# Editing an antibody Fv against a rhodanese-like domain

The target, a rhodanese-like domain protein from Anoxybacillus: MELLLALVVSTIIYELYIRYVPVCGVSMISKTQLPNIKHAAVIDLREYNEATALPVPTAIPLPLSYIKRNYHQIPYKEVILITSDAITTNLGVRKLKRYGFQIKGVCCLEINPTIKTA

The starting antibody Fv: VH: QVQLQESGPGLVKPSETLSVTCTVSGGSISSGNYYWGWIRQPPGKGLEWIGSIYDSEFIYYNPSLKSRVTISVDTSKNQFSLKLSSVTAADTAVYYCARLEKIVDPEHPGQLHFSFDHWGQGTLVTVSS VL: DIQMTQSPSTLSASVGDSVTITCRASQSVHISLAWYQQKPGKAPKLLIYKASSLQSGVPSRFSGSGSGTEFTLTISSLQPDDFATYYCQQSMDQPFTFGQGTKLEIK

A model of the two together, with the target as the first chain:
Amino acid sequence: MELLLALVVSTIIYELYIRYVPVCGVSMISKTQLPNIKHAAVIDLREYNEATALPVPTAIPLPLSYIKRNYHQIPYKEVILITSDAITTNLGVRKLKRYGFQIKGVCCLEINPTIKTA
Amino acid sequence: QVQLQESGPGLVKPSETLSVTCTVSGGSISSGNYYWGWIRQPPGKGLEWIGSIYDSEFIYYNPSLKSRVTISVDTSKNQFSLKLSSVTAADTAVYYCARLEKIVDPEHPGQLHFSFDHWGQGTLVTVSS
Amino acid sequence: DIQMTQSPSTLSASVGDSVTITCRASQSVHISLAWYQQKPGKAPKLLIYKASSLQSGVPSRFSGSGSGTEFTLTISSLQPDDFATYYCQQSMDQPFTFGQGTKLEIK
Repeated sequence: MELLLALVVSTIIYELYIRYVPVCGVSMISKTQLPNIKHAAVIDLREYNEATALPVPTAIPLPLSYIKRNYHQIPYKEVILITSDAITTNLGVRKLKRYGFQIKGVCCLEINPTIKTA
Repeated sequence: QVQLQESGPGLVKPSETLSVTCTVSGGSISSGNYYWGWIRQPPGKGLEWIGSIYDSEFIYYNPSLKSRVTISVDTSKNQFSLKLSSVTAADTAVYYCARLEKIVDPEHPGQLHFSFDHWGQGTLVTVSS
Repeated sequence: DIQMTQSPSTLSASVGDSVTITCRASQSVHISLAWYQQKPGKAPKLLIYKASSLQSGVPSRFSGSGSGTEFTLTISSLQPDDFATYYCQQSMDQPFTFGQGTKLEIK
């Protein structure tokens, strides 16, 4: 009982940490800077429906769940990540760093941020 | 069937601005996975990509020309345009507009490929005093 | 910038011959390569995309191969209409760049 409870609590703490604790040293890039990117792969980590609703034309569509299977096909070791929120950003940065990529920047495109703040 | 047609002056004086407009017919400039590009070819020489436009937010320029070039789109007229400032004789070329198609390969889902699948006829612009 | 170098610069051949044009990239472009045909006074015409995929309406005597840094365009059984200038173009990275061209002339 005690051991099982400790495993569950540890898992919950780990899952919260990877989602909510930002990765240090990651630059945020505005949408308008994306056309100026050279010698880096722009990877769209958003789900396909999100990417279709707010397209980034030169981004490689590769949702976060597909990265483990497909990261070796990414043509550069330097990457820019397109994300939908802070949680996806934190998870995406950690996963790509684990596979040896250098995160040159992140462009976070929330679907409804201006509507909610207006 | 999508068709592209360039229009603009055939002669531009040095230091002035070169301006060419591409009119798209047989399809909407705002549709799909298409970009609209400008390529030039000096007489007897090869091809140089100038830039491409998806919309007002996604405009891509060749760094060699970026300080002098502006590409814009007018969706109400189904047109896109090229302006190149401070021209010299080196800017004399045939200017082509073309449609740039984005291609995703199912066997390589992490990669993108682009090609110019439809071209305008081209318009010669000469820079001369 | 990725430099694309074609060889030969000029190629002489007769109707019925088979010819190969080579395109070499200064760094890997994987399969993000296209081939164009251009006749004098005309716009380029897309022949091959993704290194080896034949564009709709292009005769099957045109074929492309290669990946990484070396690519070939092969034209089997040359026809009179095939005497033109051919360009390769990479789309791996911007700026998109073209080879300097290969002129295919009648012998």

The site centres on a target loop running from Pro55 to Leu62, which offers small and hydrophobic side chains and exposed backbone. Around it lie helical residues, including Lys31, Pro35, Tyr66, Asn70 and Gln73, and a second loop bearing Pro75 and Tyr76.

HC and LC mark the antibody's heavy and light chains, each numbered sequentially. All structures and outcomes here come from computed predictions of the interface, not from measurements. Each mutant is compared with the parent sequence, meaning the best design so far.

## HC His108Asn + Leu112Ile

Q: In CDR-H3, HC His108 grazes target Gln73, while HC Leu112 rests against target Thr58, Ala59 and Ile60. What happens with a smaller polar residue at 108 and leucine's isomer at 112?

A: The mutant ranks higher and becomes the parent sequence. HC Asn108 still only grazes Gln73, and HC Ile112 keeps Thr58 and Ile60 but loses Ala59. These contacts do not explain the gain, and neither edit can be credited alone.

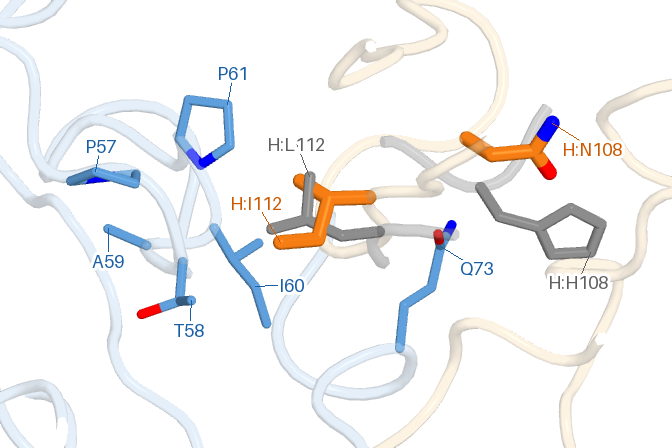
HC His108Asn + Leu112Ile near target Thr58, Ile60 and Gln73, with old side chains gray, new ones orange and target residues blue. Here and below, any dashes link polar atoms that lie close in one sampled model; a bond that most other predictions lack is treated as absent in the text.

## HC Gly110Tyr

Q: HC Gly110 makes only glancing contact with target Ile60, Leu62, Gln73 and Pro75. How does an aromatic ring fare among these mostly hydrophobic neighbours?

A: Predicted affinity falls, and the edit is dropped. The mutant cannot be placed reliably on the target. Perhaps the ring has no room, or the loop needs a backbone shape that glycine adopts easily.

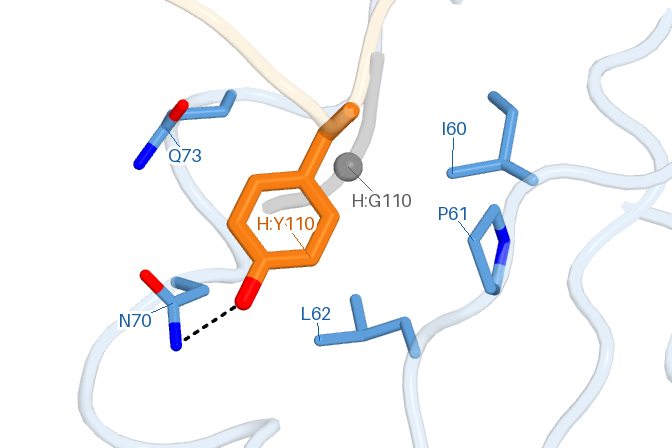
HC Gly110Tyr beside target Ile60, Pro61, Leu62 and Gln73.

## HC Pro109Gln

Q: HC Pro109 leans on target Asn70. What if a flexible amide, capable of hydrogen bonding, replaces its ring?

A: This is a far poorer predicted binder, so proline stays. No trustworthy arrangement of the complex emerges. Proline restricts the backbone and may be holding CDR-H3 in a shape that fits the site.

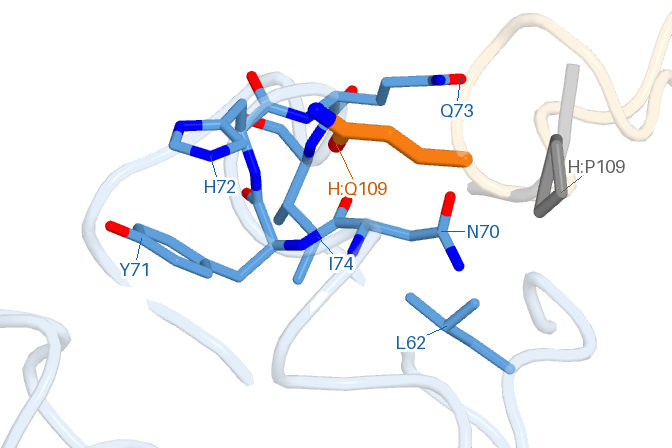
HC Pro109Gln laid onto the parent's pose, near target Leu62, Asn70 and Gln73.

## HC Pro109Ser + Gly110Ala

Q: Suppose the replacements are small. With HC Pro109 against target Asn70 and HC Gly110 skimming target Ile60 and Leu62, what do serine and alanine do?

A: The pair ranks far lower and is discarded, its binding geometry uncertain. Since both new residues are small, loop shape seems a likelier cause than bulk alone, though their effects cannot be separated.

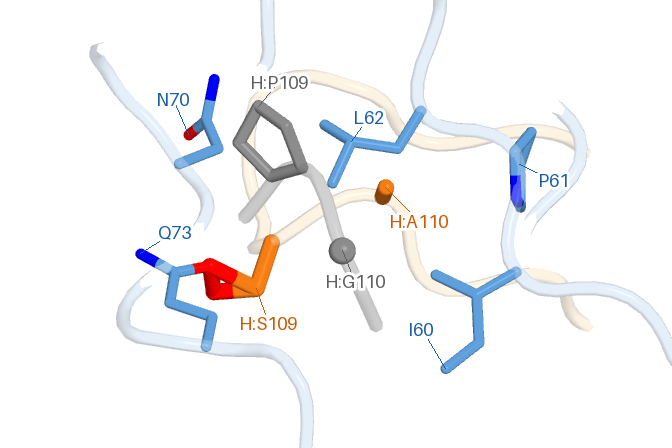
HC Pro109Ser + Gly110Ala with target Ile60, Leu62, Asn70 and Gln73.

## HC Lys102Arg + Ile112Leu

Q: HC Lys102 hydrogen-bonds to the backbone of target Pro57 and Ala59 and lies against Pro57. HC Ile112 touches target Thr58 and Ile60. What follows from arginine at 102 and a return to leucine at 112?

A: Predicted affinity rises sharply, and both edits enter the parent sequence, which retains HC Asn108. The edited positions keep their partners, but their surroundings change. HC Pro109 gains packing against target Tyr66 and a hydrogen bond from its backbone to target Gln73. HC Gly110 forms a backbone-to-backbone hydrogen bond with target Pro61, while HC Tyr54 loses contact with target Pro55.

Arginine's broad guanidinium group suits backbone carbonyls, and the two edits together may seat CDR-H3 more snugly. Their individual shares are unknown.

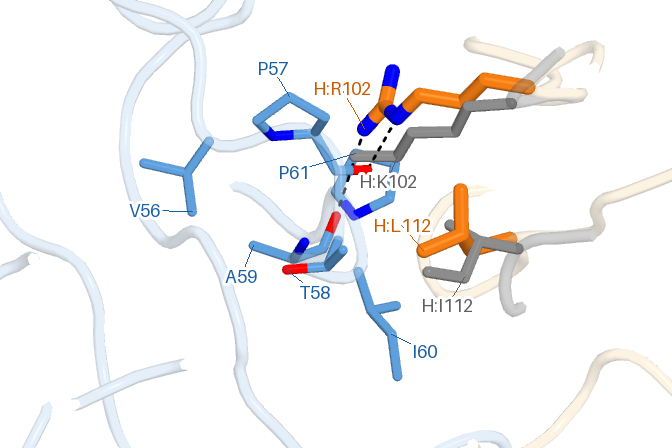
HC Lys102Arg + Ile112Leu along target Val56 to Pro61.

## HC Glu57Asp

Q: In CDR-H2, HC Glu57 forms a salt bridge with target Lys31. Does it matter if the same charge sits on a side chain one carbon shorter?

A: The mutant underperforms in silico, and glutamate is kept. HC Asp57 still bridges to Lys31, so the contacts leave the loss unexplained. The longer reach may allow a less strained pairing.

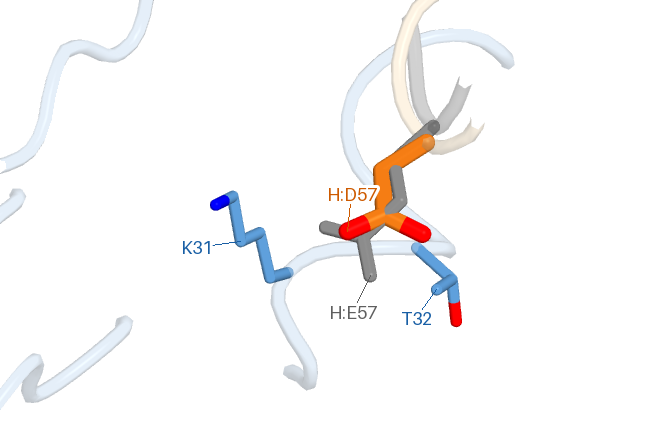
HC Glu57Asp beside target Lys31 and Thr32.

## HC Gly110Asp + LC Gln94Asn

Q: HC Gly110 now bonds to the backbone of target Pro61, and LC Gln94 just brushes target Thr58. What comes of adding an acid at the first and shortening the second?

A: The mutant is predicted to bind much worse and is set aside. Its placement is too uncertain to read contacts from. A carboxylate near target Ile60 and Leu62 could be costly to bury, although the LC edit may contribute.

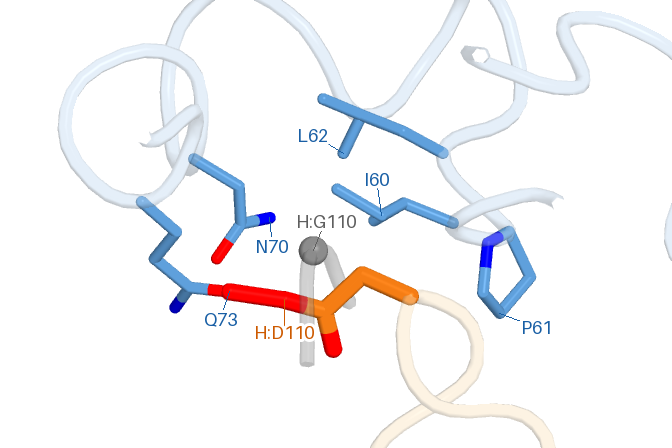
HC Gly110Asp near target Ile60, Pro61 and Leu62.

## HC Pro109Ile + LC Asp93Tyr

Q: HC Pro109 contacts target Tyr66 and Gln73, while LC Asp93 both touches and hydrogen-bonds to target Tyr76. How do two larger, more hydrophobic residues compare?

A: They rank lower, and neither is kept. HC Ile109 packs against target Tyr48 and Tyr66 but lacks the backbone bond to Gln73. LC Tyr93 trades Tyr76 for target Pro75, and nearby packing shifts too. The new hydrophobic contacts may not repay the lost hydrogen bonds.

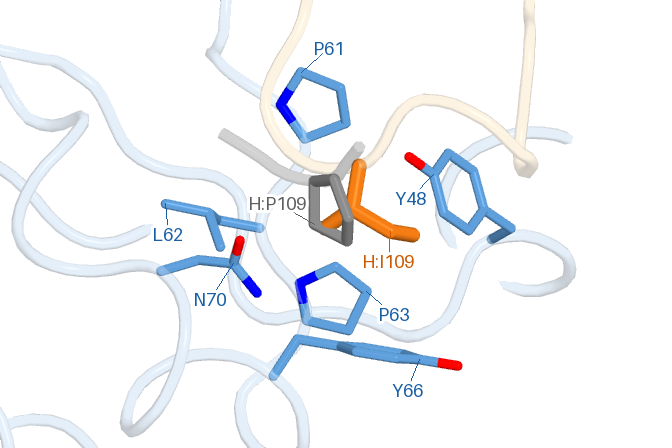
HC Pro109Ile with target Tyr48, Tyr66 and Asn70.

## HC Pro109Gly + LC Gln94Tyr

Q: Take away the HC Pro109 ring that meets target Tyr66, and put an aromatic ring at LC Gln94, on the edge of target Thr58. Which way does the prediction move?

A: Predicted affinity falls steeply, leaving the parent sequence unchanged. The complex has no dependable model. Glycine plausibly loosens CDR-H3, but crowding by the tyrosine cannot be excluded.

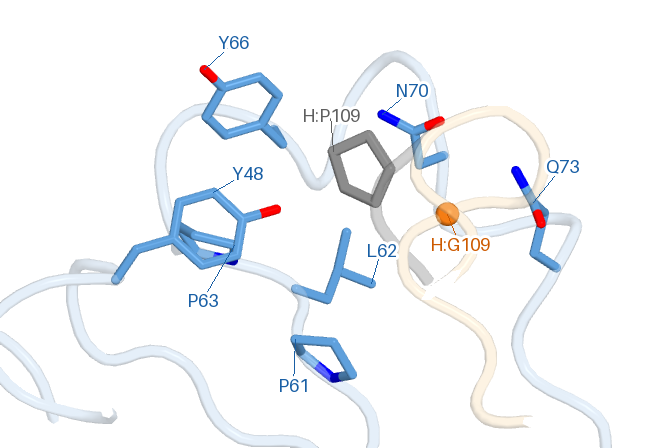
HC Pro109Gly overlaid on the parent's pose, near target Tyr48, Tyr66 and Gln73.

## HC Gly110Asn + Leu112Phe

Q: HC Gly110 pairs with the backbone of target Pro61, and HC Leu112 sits on target Thr58 and Ile60. What if both grow?

A: The mutant underperforms heavily in silico and is dropped. No clear binding mode is found. Both positions lie against the central target loop, so either enlargement might push the backbones apart.

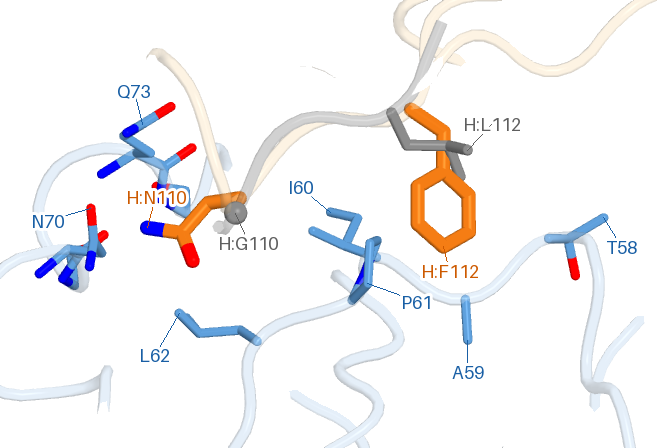
HC Gly110Asn + Leu112Phe laid onto the parent's pose, by target Thr58, Ile60 and Pro61.

## HC Tyr54Arg + Leu112Val

Q: HC Tyr54 lies against target Pro57 and Thr58, and HC Leu112 against target Thr58 and Ile60. What is the effect of a positive charge at 54 and a shorter branch at 112?

A: This mutant ranks far lower, and both edits are discarded. With its position on the target unresolved, the cause is an inference: arginine gives up favourable aromatic packing on proline, and valine may fall short of Ile60.

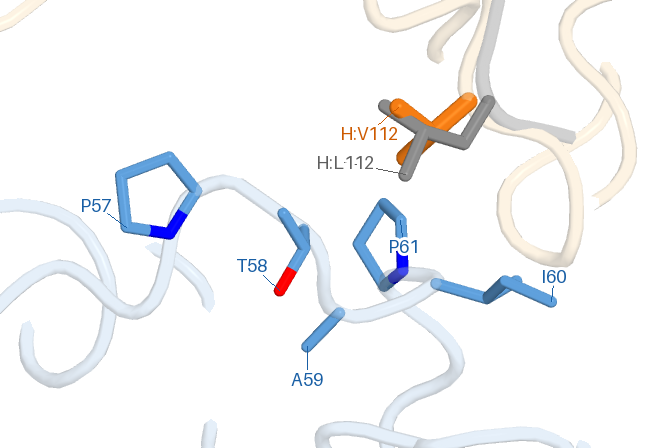
HC Leu112Val beside target Thr58, Ala59 and Ile60.

## HC Pro109Glu

Q: HC Pro109 meets target Tyr66 with its ring and target Gln73 with its backbone. What does a negative charge do here?

A: It makes a poorer predicted binder, so proline remains. The antibody adopts a different pose, in which HC Glu109 packs against target Arg69 and forms a salt bridge with it. That new pair apparently does not make up for leaving the earlier arrangement.

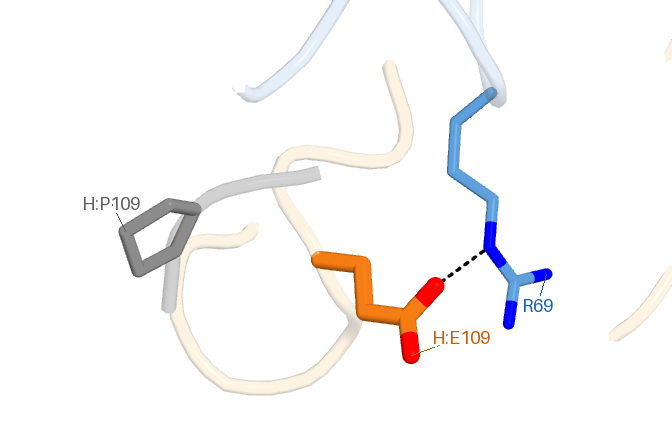
HC Pro109Glu with target Arg69, the parent antibody laid onto the new pose.

## HC Phe58Leu

Q: In CDR-H2, HC Phe58 contacts target Lys31, Leu34, Pro35, Val56 and Pro57. What happens when a smaller aliphatic side chain replaces the ring?

A: The mutant outperforms the parent sequence in silico and takes its place. HC Leu58 keeps all those partners except Pro57, which HC Phe114 now touches. HC Val104 moves from target Pro61 to Tyr48, and LC His30 gains a hydrogen bond to the backbone of target Gln73. Leucine may cover this patch with less crowding, letting other loops settle.

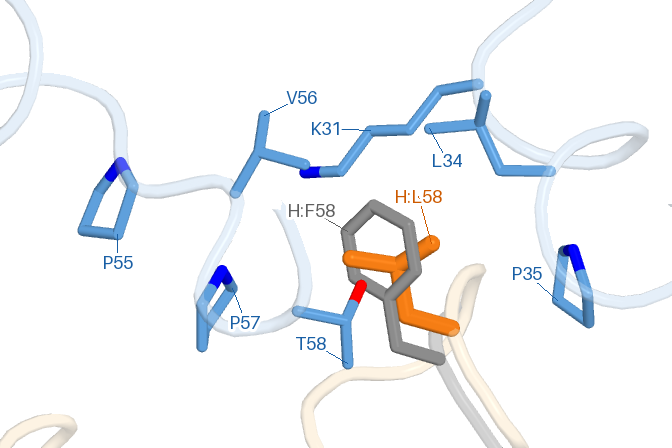
HC Phe58Leu among target Lys31, Leu34, Pro35, Val56 and Pro57.

## HC Pro109Thr + Leu112Glu

Q: HC Pro109 rests on target Tyr66, and HC Leu112 on target Thr58 and Ile60. How do a hydroxyl and a carboxylate fare in their places?

A: The mutant is predicted to bind far worse and is not kept. Its docking is unreliable. Probable costs are the loss of proline's restraint and a charge against hydrophobic Ile60, in unknown proportions.

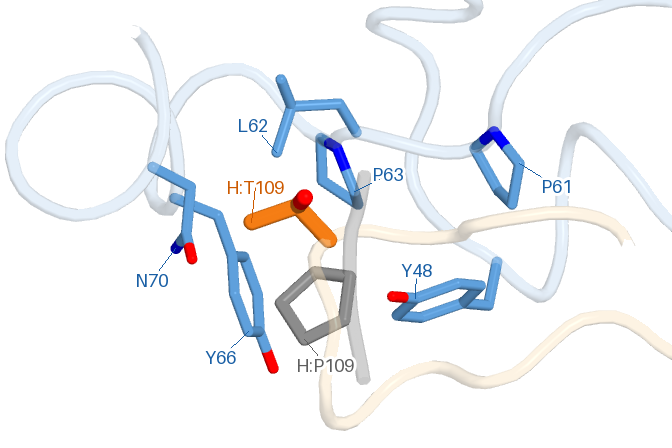
HC Pro109Thr overlaid on the parent's pose, near target Tyr48, Tyr66 and Asn70.

## What this target wants from a binder

The best design carries HC Phe58Leu + Lys102Arg + His108Asn. It ranks far higher than the start, and its interface is predicted with confidence.

Its sequence: VH: QVQLQESGPGLVKPSETLSVTCTVSGGSISSGNYYWGWIRQPPGKGLEWIGSIYDSELIYYNPSLKSRVTISVDTSKNQFSLKLSSVTAADTAVYYCARLERIVDPENPGQLHFSFDHWGQGTLVTVSS VL: DIQMTQSPSTLSASVGDSVTITCRASQSVHISLAWYQQKPGKAPKLLIYKASSLQSGVPSRFSGSGSGTEFTLTISSLQPDDFATYYCQQSMDQPFTFGQGTKLEIK

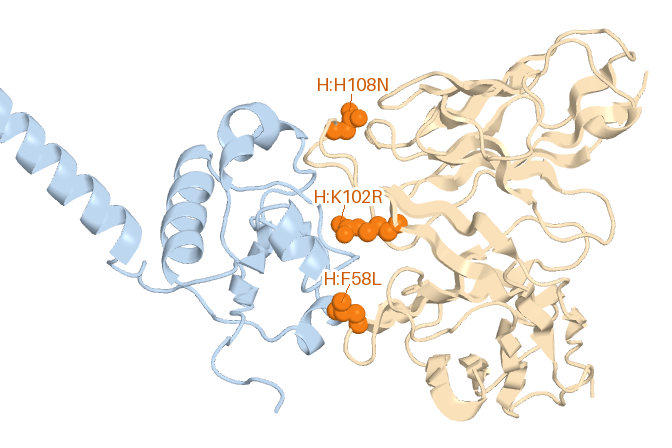
The whole final complex, with the target pale blue, the antibody pale orange and side chains that differ from the start as orange spheres.

The predictions favor a close fit along the central target loop. Aromatic HC Tyr35, Tyr54, Tyr60 and Phe114 surround target Pro57 and Thr58, while HC Arg102 donates hydrogen bonds to the loop's backbone. HC 112 appears to suit leucine or isoleucine. Phenylalanine, valine and glutamate there all occur in much poorer predicted binders, though always beside another edit.

At the tip of CDR-H3, they favor HC Pro109 against target Tyr66 and HC Gly110 paired with target Pro61. Every mutant that changes either ranks lower, whether the replacement is small, bulky or charged.

Near target Lys31, they favor glutamate over aspartate at HC 57 and leucine over phenylalanine at HC 58. LC His30 and Asp93 add hydrogen bonds to target Gln73 and Tyr76. On this computed evidence, avoid reshaping the proline-glycine tip, shortening the acid at HC 57, or trading existing hydrogen bonds for extra bulk.